A binder for this DUF3421 domain-containing protein from Schistosomatidae must fit a chemically mixed surface. The site joins a helix bearing hydrophobic side chains to loops and strands that expose backbone groups and charges. Burying nonpolar surface is generally favorable, but any polar group removed from water needs a new partner.

Target sequence: MLCISQIKFIVYKQLEKTMAKVGKGIQLPLSWIPGSSGCYPHNAVNVEDVYVIRSKHGGELLPGKLIPAHGRCYCPYDGKELQSNDYEVLCDSSVPGTVKGYGWEEASGGHIPKNAIVAGISKDGSPLYVVKGYVGGELCIGKLHDGHPCAYLPWGGKENRVDEYDVLVWRKH

The starting design is a 63-residue minibinder that meets the site with two helices: NELEELIEELKQKKRHVKRNVADQAEIAKRLGNEKFRKEILASGREVIKTFEEIIELLERMAQ

The predicted pose of the binder on its target:
């Protein structure tokens, strides 16, 4: 009779193997899970306790940041730092022991890496990607708009234009 | 018990994968990428079936 740790190993290896067989550009373990008022699921993707979210506004699905202590998310939009109590949090639902299927890739000048994860949609129907960078010494998460020469980070009530940023990408290993 | 906890963990992960497949398929549709949408749905069905088979096996072991 197998012990629980042996059962877990077999189960997790089979699931990892099956998920690794899926086609290019498919990020099956990454899920957008509803959240509100600073709450986030336990498998939420974050950098320095700043969480990756997206929020709906004006027919757009906007990437942004959640700072849980503030009880709200922040998204760059139309020159401003929009606030919302309602959002979806990016979560990693891969099994334990899985090498992460995502990461951050440096880019600049509006460049979008080939494996960039599509997180949102602008009002003109173009894809929006997740970026991170620093404004005022603080880590921020925001958007990269297809066709724009820079990325946008929410900070200080503003939509801050940045030339250099890291883009959330899926990764093969 | 630990086996029942594993079963519930896998059910939750399956639910998250199902939500992600639907979300990615809808985005691909809105962007007009039908080939990618079909690949998402097919890959999703394969993974979800694997979750279901494993969960069924574990549930029988818990009896």
């Amino acid at each position: 009779m197998l012990c629980i740790s042996q059962i877990k190993f077999i189960v997790y290896k089979q699931l990892e193997k099956t998920m690794a067989k899926v086609g290019k550009g498919i990020q099956l373990p990454l899920s957008w899970i509803p959240g509100s008022s600073g709450c986030y699921p336990h498998n939420a993707v974050n950098v320095e306790d700043v969480y990756v979210i997206r929020s709906k506004h004006g027919g757009e699905l906007l990437p942004g940041k959640l700072i849980p202590a503030h009880g709200r998310c922040y998204c760059p939009y139309d020159g401003k730092e929009l606030q919302s109590n309602d959002y979806e949090v990016l979560c990693d639902s891969s099994v334990p022991g899985t090498v992460k299927g995502y990461g951050w890739e440096e880019a600049s000048g509006g460049h979008i890496p080939k494996n960039a994860i599509v997180a949102g949609i602008s009002k003109d129907g173009s894809p929006l990607y997740v970026v991170k960078g620093y404004v005022g010494g603080e880590l921020c998460i925001g958007k990269l708009h297809d066709g724009h020469p820079c990325a946008y980070l929410p900070w200080g009530g503003k939509e801050n234009r940045v030339d250099e940023y890291d883009v959330l990408v899926w990764r093969k290993h | 018990n630990e086996l029942e906890e594993l079963i519930e963990e896998l059910k939750q992960k399956k639910r998250h994968v199902k939500r992600n497949v639907a979300d990615q398929a809808e985005i691909a549709k809105r962007l007009g990428n039908e080939k990618f949408r079909k690949e998402i749905l097919a890959s999703g069905r394969e993974v979800i079936k694997t979750f279901e088979e494993i969960i069924e096996l574990l549930e029988r072991m818990a009896q």

Every structure here is a computed model, and every outcome is predicted from such models rather than measured. Each mutant is made from, and compared with, the best design so far, called the working design.

## Mutant 1

N20S + S43A alters both binder helices. Asn20, in helix 1, hydrogen-bonds to the backbone of target Gln27, Leu28 and Leu30; Ser43, in helix 2, grazes target Ile26 and Leu28. The result is a large predicted gain, and both mutations are kept. Ser20 bonds to the same residues and packs against target Leu28, while Ala43 meets target Val22. A closer fit at either position may be responsible.

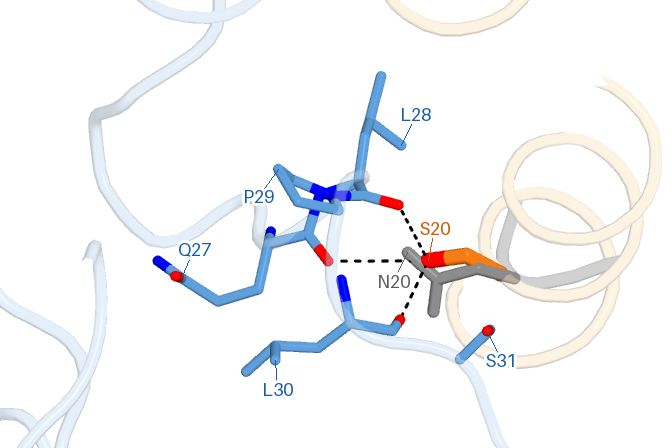
N20S beside target Gln27, Leu28 and Leu30, with the old side chain gray, the new one orange and target residues blue. Here and below, any dashes link polar atoms that lie close in one sampled model; the text counts only contacts that most of the models share.

## Mutant 2

I27S + E46D replaces Ile27, which rests on target Val118, and Glu46, which forms a salt bridge with target Lys21. Predicted affinity is lower. Ser27 has no stable contact and Asp46 only brushes target Thr18, suggesting that both are too short to reach the former partners.

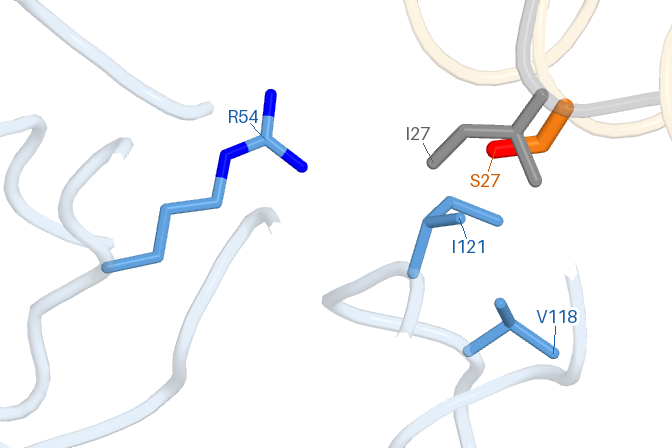
I27S near target Arg54, Val118 and Ile121.

## Mutant 3

In L10V + Q24L, the original Leu10 contacts target Val11, and Gln24 hydrogen-bonds to the backbone of target Gln27. The pair is expected to hurt greatly. Val10 scarcely reaches its partner, Leu24 offers packing but no side-chain hydrogen bond, and binder Phe36 loses target Gly25 and Ile26. Either mutation could account for the cost.

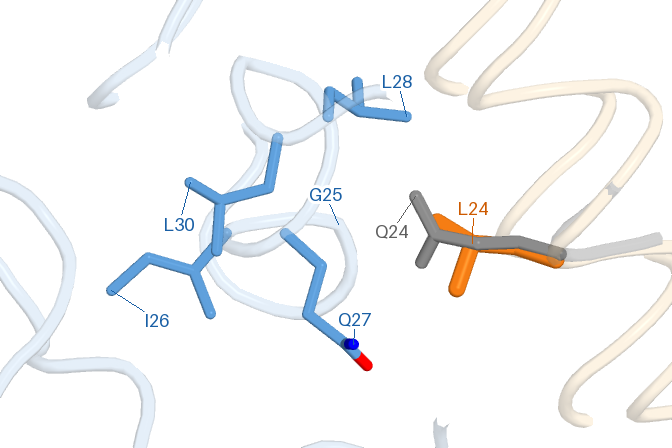
Q24L beside target Ile26, Gln27 and Leu28.

## Mutant 4

S20N + L58I reverts the backbone-binding Ser20 and changes Leu58, which lies against target Val11. This is a poorer predicted binder. Asn20 bonds to the same three residues but packs against target Leu30 instead of Leu28, and Ile58 nearly loses contact. This fits a preference for serine, without isolating it.

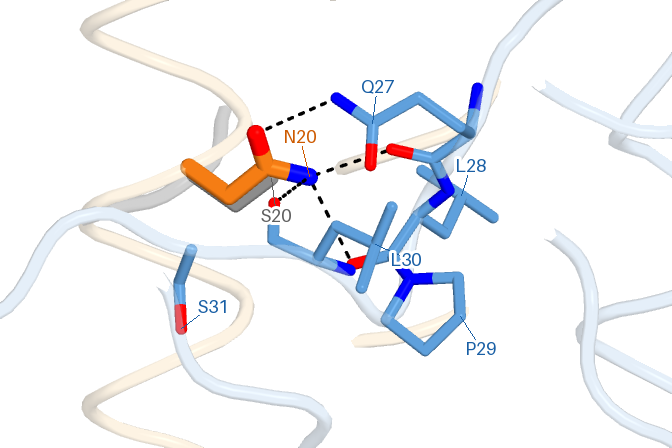
S20N against the target segment from Gln27 to Ser31.

## Mutant 5

L6F + F51Y acts along the target helix, where binder Leu6 touches target Lys8 and Tyr12, and binder Phe51 touches target Leu15 and Met19. Predicted affinity is higher, and both mutations join the working design. Phe6 adds target Val11, whereas Tyr51 retains only target Leu15. Broader coverage by the Phe6 ring is a plausible cause, though tyrosine may also contribute.

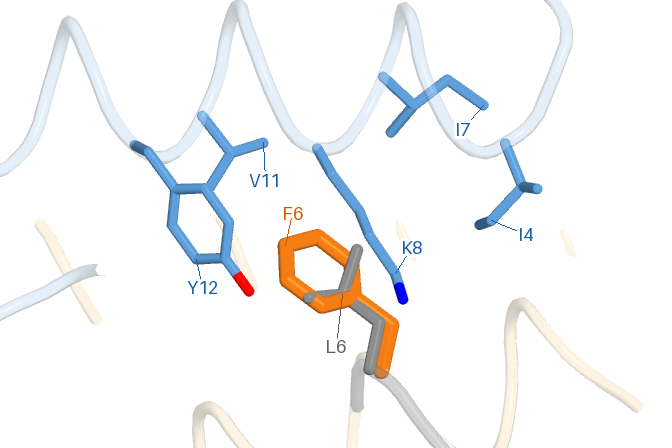
L6F among target Lys8, Val11 and Tyr12.

## Mutant 6

E9M + Y51D replaces Glu9, hydrogen-bonded to target Tyr12, and Tyr51, packed against target Leu15. A predicted loss follows. Met9 trades the bond for packing, Asp51 hardly touches the leucine, and binder Lys13 loses its bonds to the backbone of target Ser93 and Ser94. A short carboxylate probably suits a hydrophobic neighbor poorly.

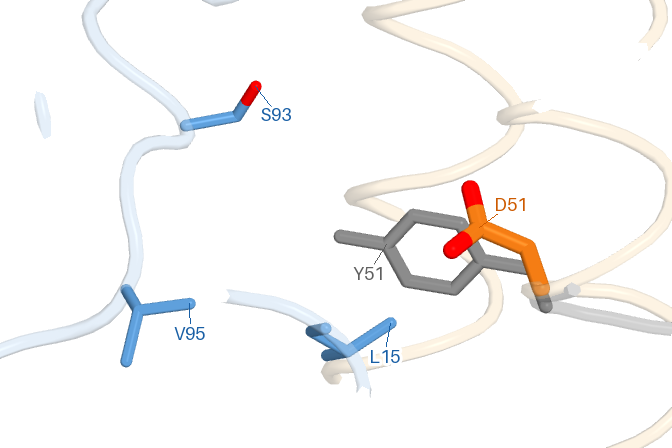
Y51D near target Leu15, Ser93 and Val95.

## Mutant 7

F6Y + V47L enlarges Phe6, which covers target Lys8, Val11 and Tyr12, and Val47, which contacts target Met19 and Leu28. The combination is expected to hurt. Leu47 adds target Thr18, while Tyr6 leaves target Tyr12 for Ile4 and Ile7, and binder Glu9 loses its hydrogen bond. The added hydroxyl may force the ring into a less favorable position.

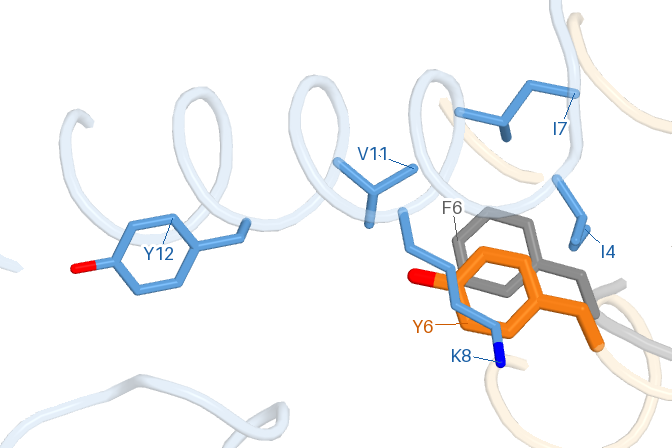
F6Y among target Ile4, Ile7, Val11 and Tyr12.

## Mutant 8

E2V + V47I changes Glu2, which touches target Ile4, and Val47, beside target Met19 and Leu28. Predicted affinity is essentially unchanged, so neither mutation is kept. Val2 preserves its contact, and Ile47 adds target Thr18 and Val22. Both positions may be tolerant, unless opposing effects cancel; extra contacts alone do not ensure a gain.

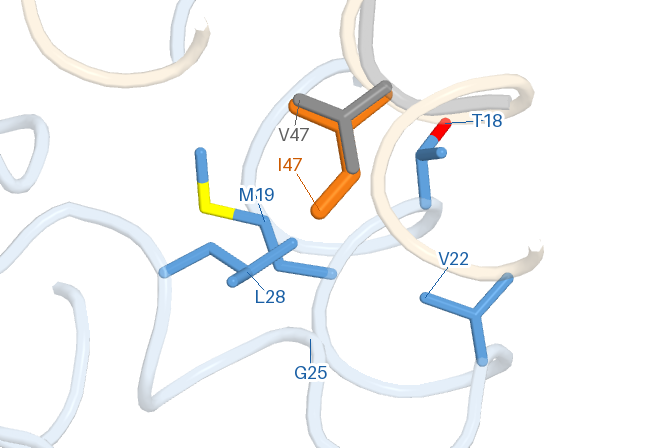
V47I near target Thr18, Met19, Val22 and Leu28.

## Mutant 9

L10V + K13Q shortens Leu10, seated on target Val11, and Lys13, which hydrogen-bonds to the backbone of target Ser93 and Ser94. The predicted loss is large. Val10 has no lasting contact, and Gln13 makes only glancing ones. Both mutants containing Val10 fare badly, suggesting that leucine's reach matters, and glutamine probably cannot replace lysine's long, charged donor.

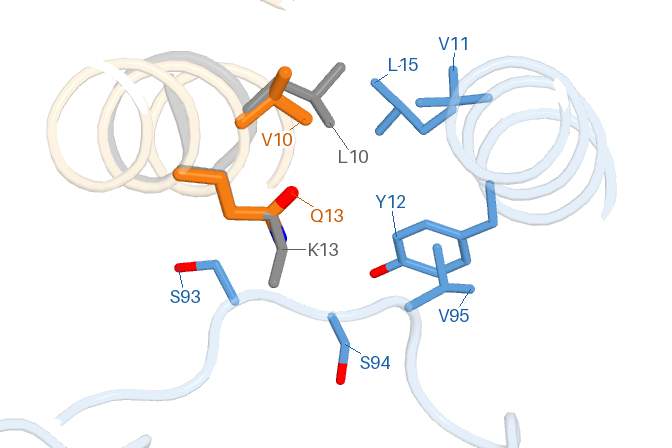
L10V + K13Q near target Val11, Ser93 and Ser94.

## Mutant 10

Before L3I + Y51A, binder Leu3 contacts target Ile4 and binder Tyr51 contacts target Leu15. The mutant has lower predicted affinity. Ile3 keeps its partner, but Ala51 all but loses its own, and binder Glu46 leaves target Val22. As with aspartate, removing the ring at position 51 seems the likelier cause.

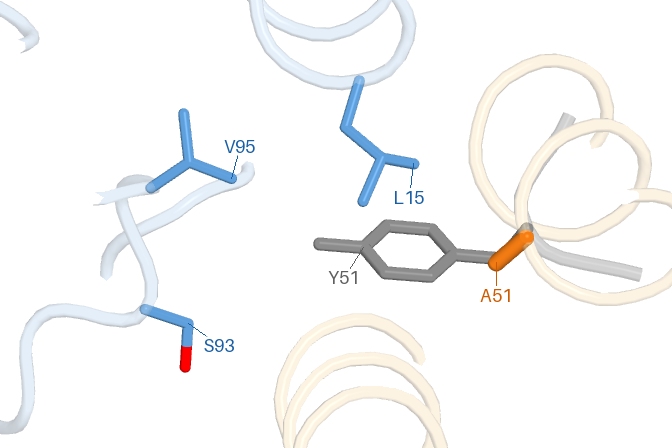
Y51A near target Leu15, Ser93 and Val95.

## Mutant 11

F6Y + I27L alters Phe6, on target Lys8, Val11 and Tyr12, and Ile27, on target Val118 and Ile121. It yields a much poorer predicted binder. Leu27 keeps both partners, but Tyr6 shifts as before, binder Glu9 again loses its bond, and binder Ser20 loses its bond to target Gln27. These distant changes suggest a disturbed seating of helix 1.

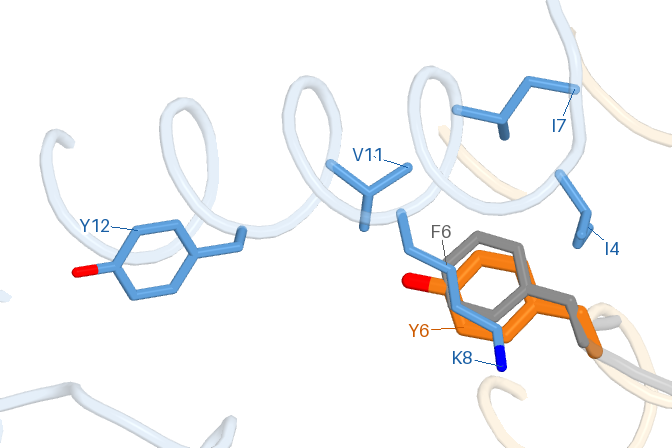
F6Y beside target Ile4, Ile7, Lys8 and Tyr12.

## Mutant 12

F6L + D23T reverts Phe6 on the target helix and replaces Asp23, which forms a salt bridge with target Arg54. Predicted affinity is far lower. Leu6 gives up target Val11, and Thr23 merely skims target Trp32 and Arg54. Losing the charge pair probably compounds the reduced packing.

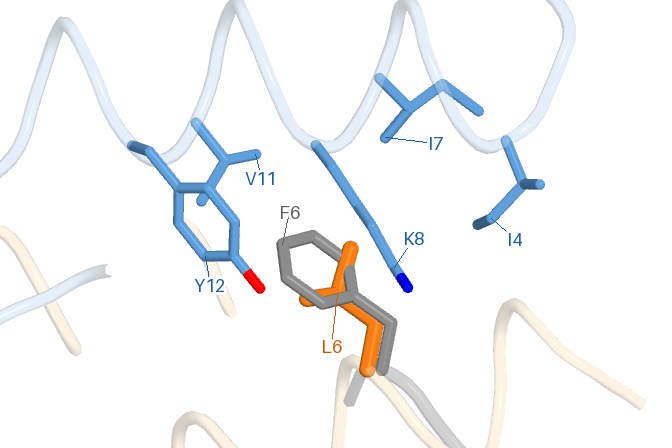
F6L among target Lys8, Val11 and Tyr12.

## Mutant 13

E2L + S20K replaces Glu2, next to target Ile4, and Ser20, bonded to the backbone of target Gln27, Leu28 and Leu30. This is expected to hurt severely. The binder cannot be placed reliably, so its new contacts are unknown. Lysine may simply be too long for the space serine occupies.

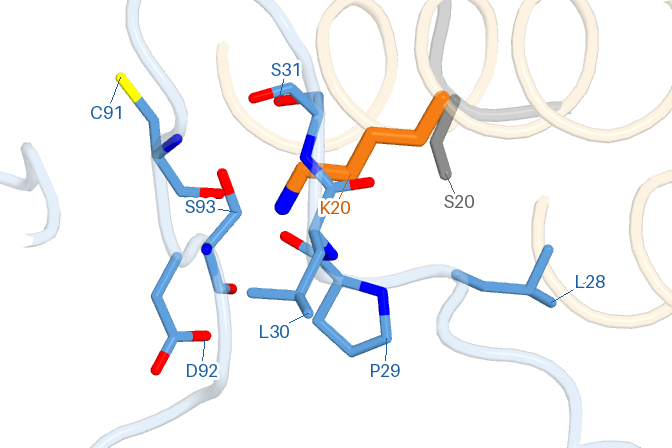
S20K, laid onto the working design's pose, near target Leu28, Leu30, Ser31 and Cys91.

## Mutant 14

L31A + A43G trims Leu31, which contacts target Pro127, and Ala43, which contacts target Val22. A large predicted loss results. Ala31 makes no consistent contact, and Gly43 only grazes target Val22 and Leu28. Lost hydrophobic packing is a likely cause, and glycine may also destabilize helix 2.

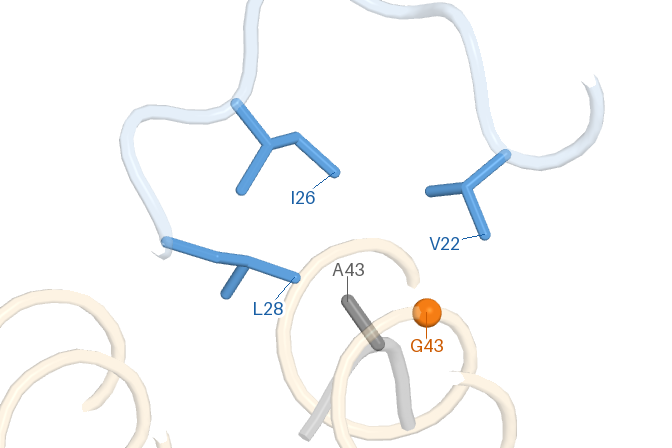
A43G near target Val22, Ile26 and Leu28.

## Mutant 15

E9R + I27F changes Glu9, bonded to target Tyr12, and Ile27, resting on target Val118 and Ile121. Predicted affinity is much lower. Yet Arg9 hydrogen-bonds to target His42, and Phe27 spreads across target Val118 through Ile121. The contacts do not readily explain this result; charge reversal or ring bulk might.

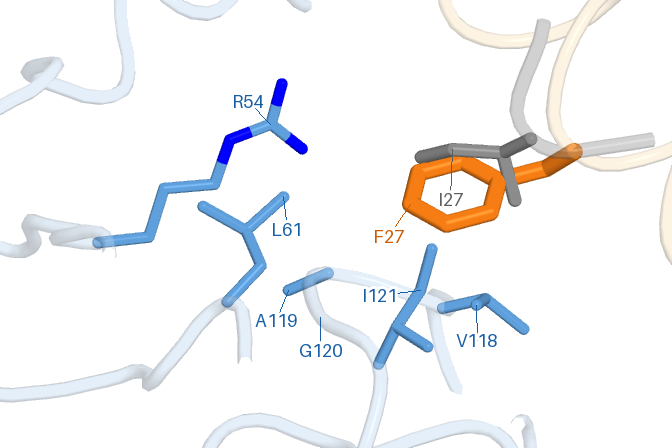
I27F beside target Val118, Ala119, Gly120 and Ile121.

## Mutant 16

K13M + T50L makes two polar residues hydrophobic: Lys13 bonds to the backbone of target Ser93 and Ser94, and Thr50 to target Thr18. The outcome is a predicted loss. Met13 lies against target Ser93 and Leu50 against target Gln14, Leu15 and Thr18, but packing apparently fails to repay the missing hydrogen bonds.

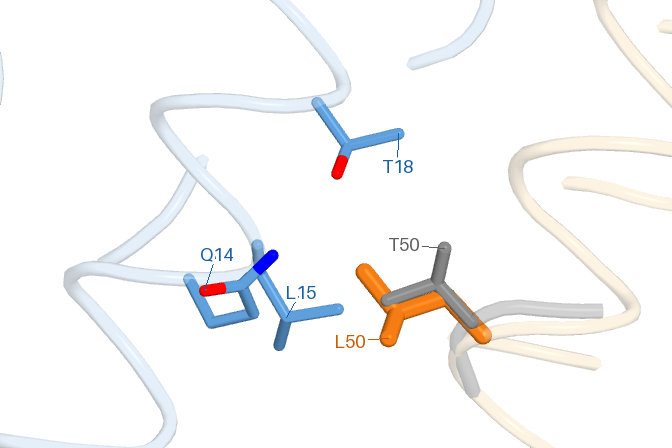
T50L near target Gln14, Leu15 and Thr18.

## Mutant 17

F6I + E46I replaces Phe6, spanning target Lys8, Val11 and Tyr12, and Glu46, now against target Val22. This is a far poorer predicted binder. Ile46 keeps its contact, but Ile6 retains only target Lys8, and binder Leu3 loses target Ile4. A β-branched side chain probably cannot cover what the ring does.

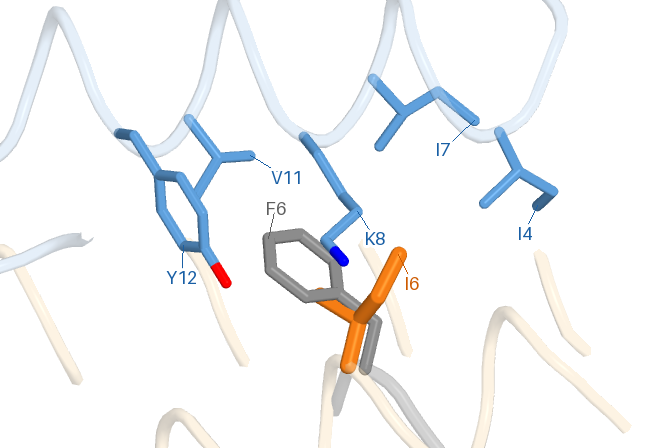
F6I among target Ile4, Lys8, Val11 and Tyr12.

## Mutant 18

E39R + I40V changes neighbors in helix 2: Glu39 only brushes target Ile26, while Ile40 packs against it. The pair is expected to help, and both mutations are kept. Arg39 takes over that packing as Val40 recedes, and hydrogen-bonds to the backbone of target Lys24. The new bond may outweigh the packing lost, including that of binder Val47 against target Leu28.

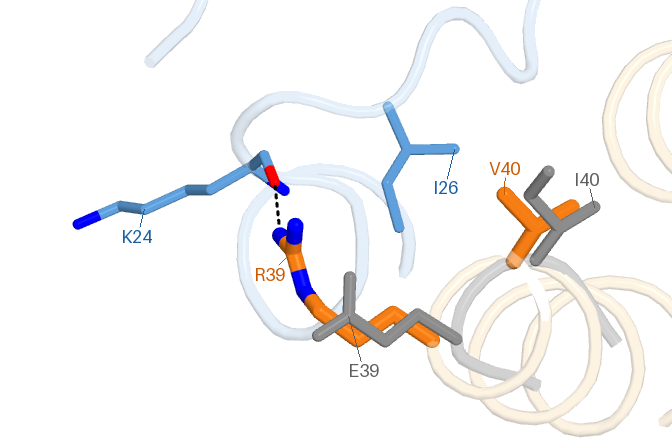
E39R + I40V beside target Lys24 and Ile26.

## What the predictions favor

The best design carries L6F + N20S + E39R + I40V + S43A + F51Y. It is a far better predicted binder than the start, with a confidently modeled interface.

Final sequence: NELEEFIEELKQKKRHVKRSVADQAEIAKRLGNEKFRKRVLAAGREVIKTYEEIIELLERMAQ

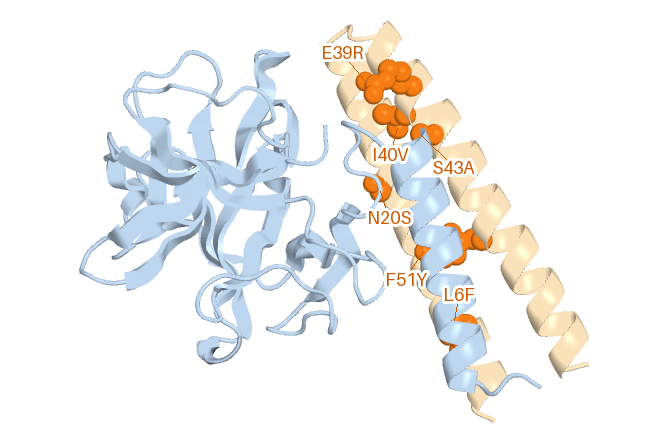
The final complex, with the target pale blue, the binder pale orange and side chains that differ from the start as orange spheres.

Because mutations come in pairs, preferences at single positions remain inferences. Along the target helix, the predictions favor well-fitted hydrophobic groups: binder Phe6 and Leu10 over target Val11, an aromatic ring at position 51 against target Leu15, and binder Ala43 against target Val22. Farther along helix 1, they favor binder Ile27 and Leu31 over target Val118, Ile121 and Pro127.

Where target backbone is exposed, they favor hydrogen-bonding side chains of suitable length: a small serine at binder position 20, and the longer Lys13, Gln24 and Arg39. They also favor keeping binder Asp23 paired with target Arg54, binder Glu9 with target Tyr12, and binder Thr50 with target Thr18.

The predictions argue against shortening the hydrophobic anchors, exchanging hydrogen bonds for packing alone, or placing tyrosine at binder position 6 or lysine at position 20. Added bulk brings no dependable predicted gain; each side chain needs the reach and chemistry to match the surface opposite it.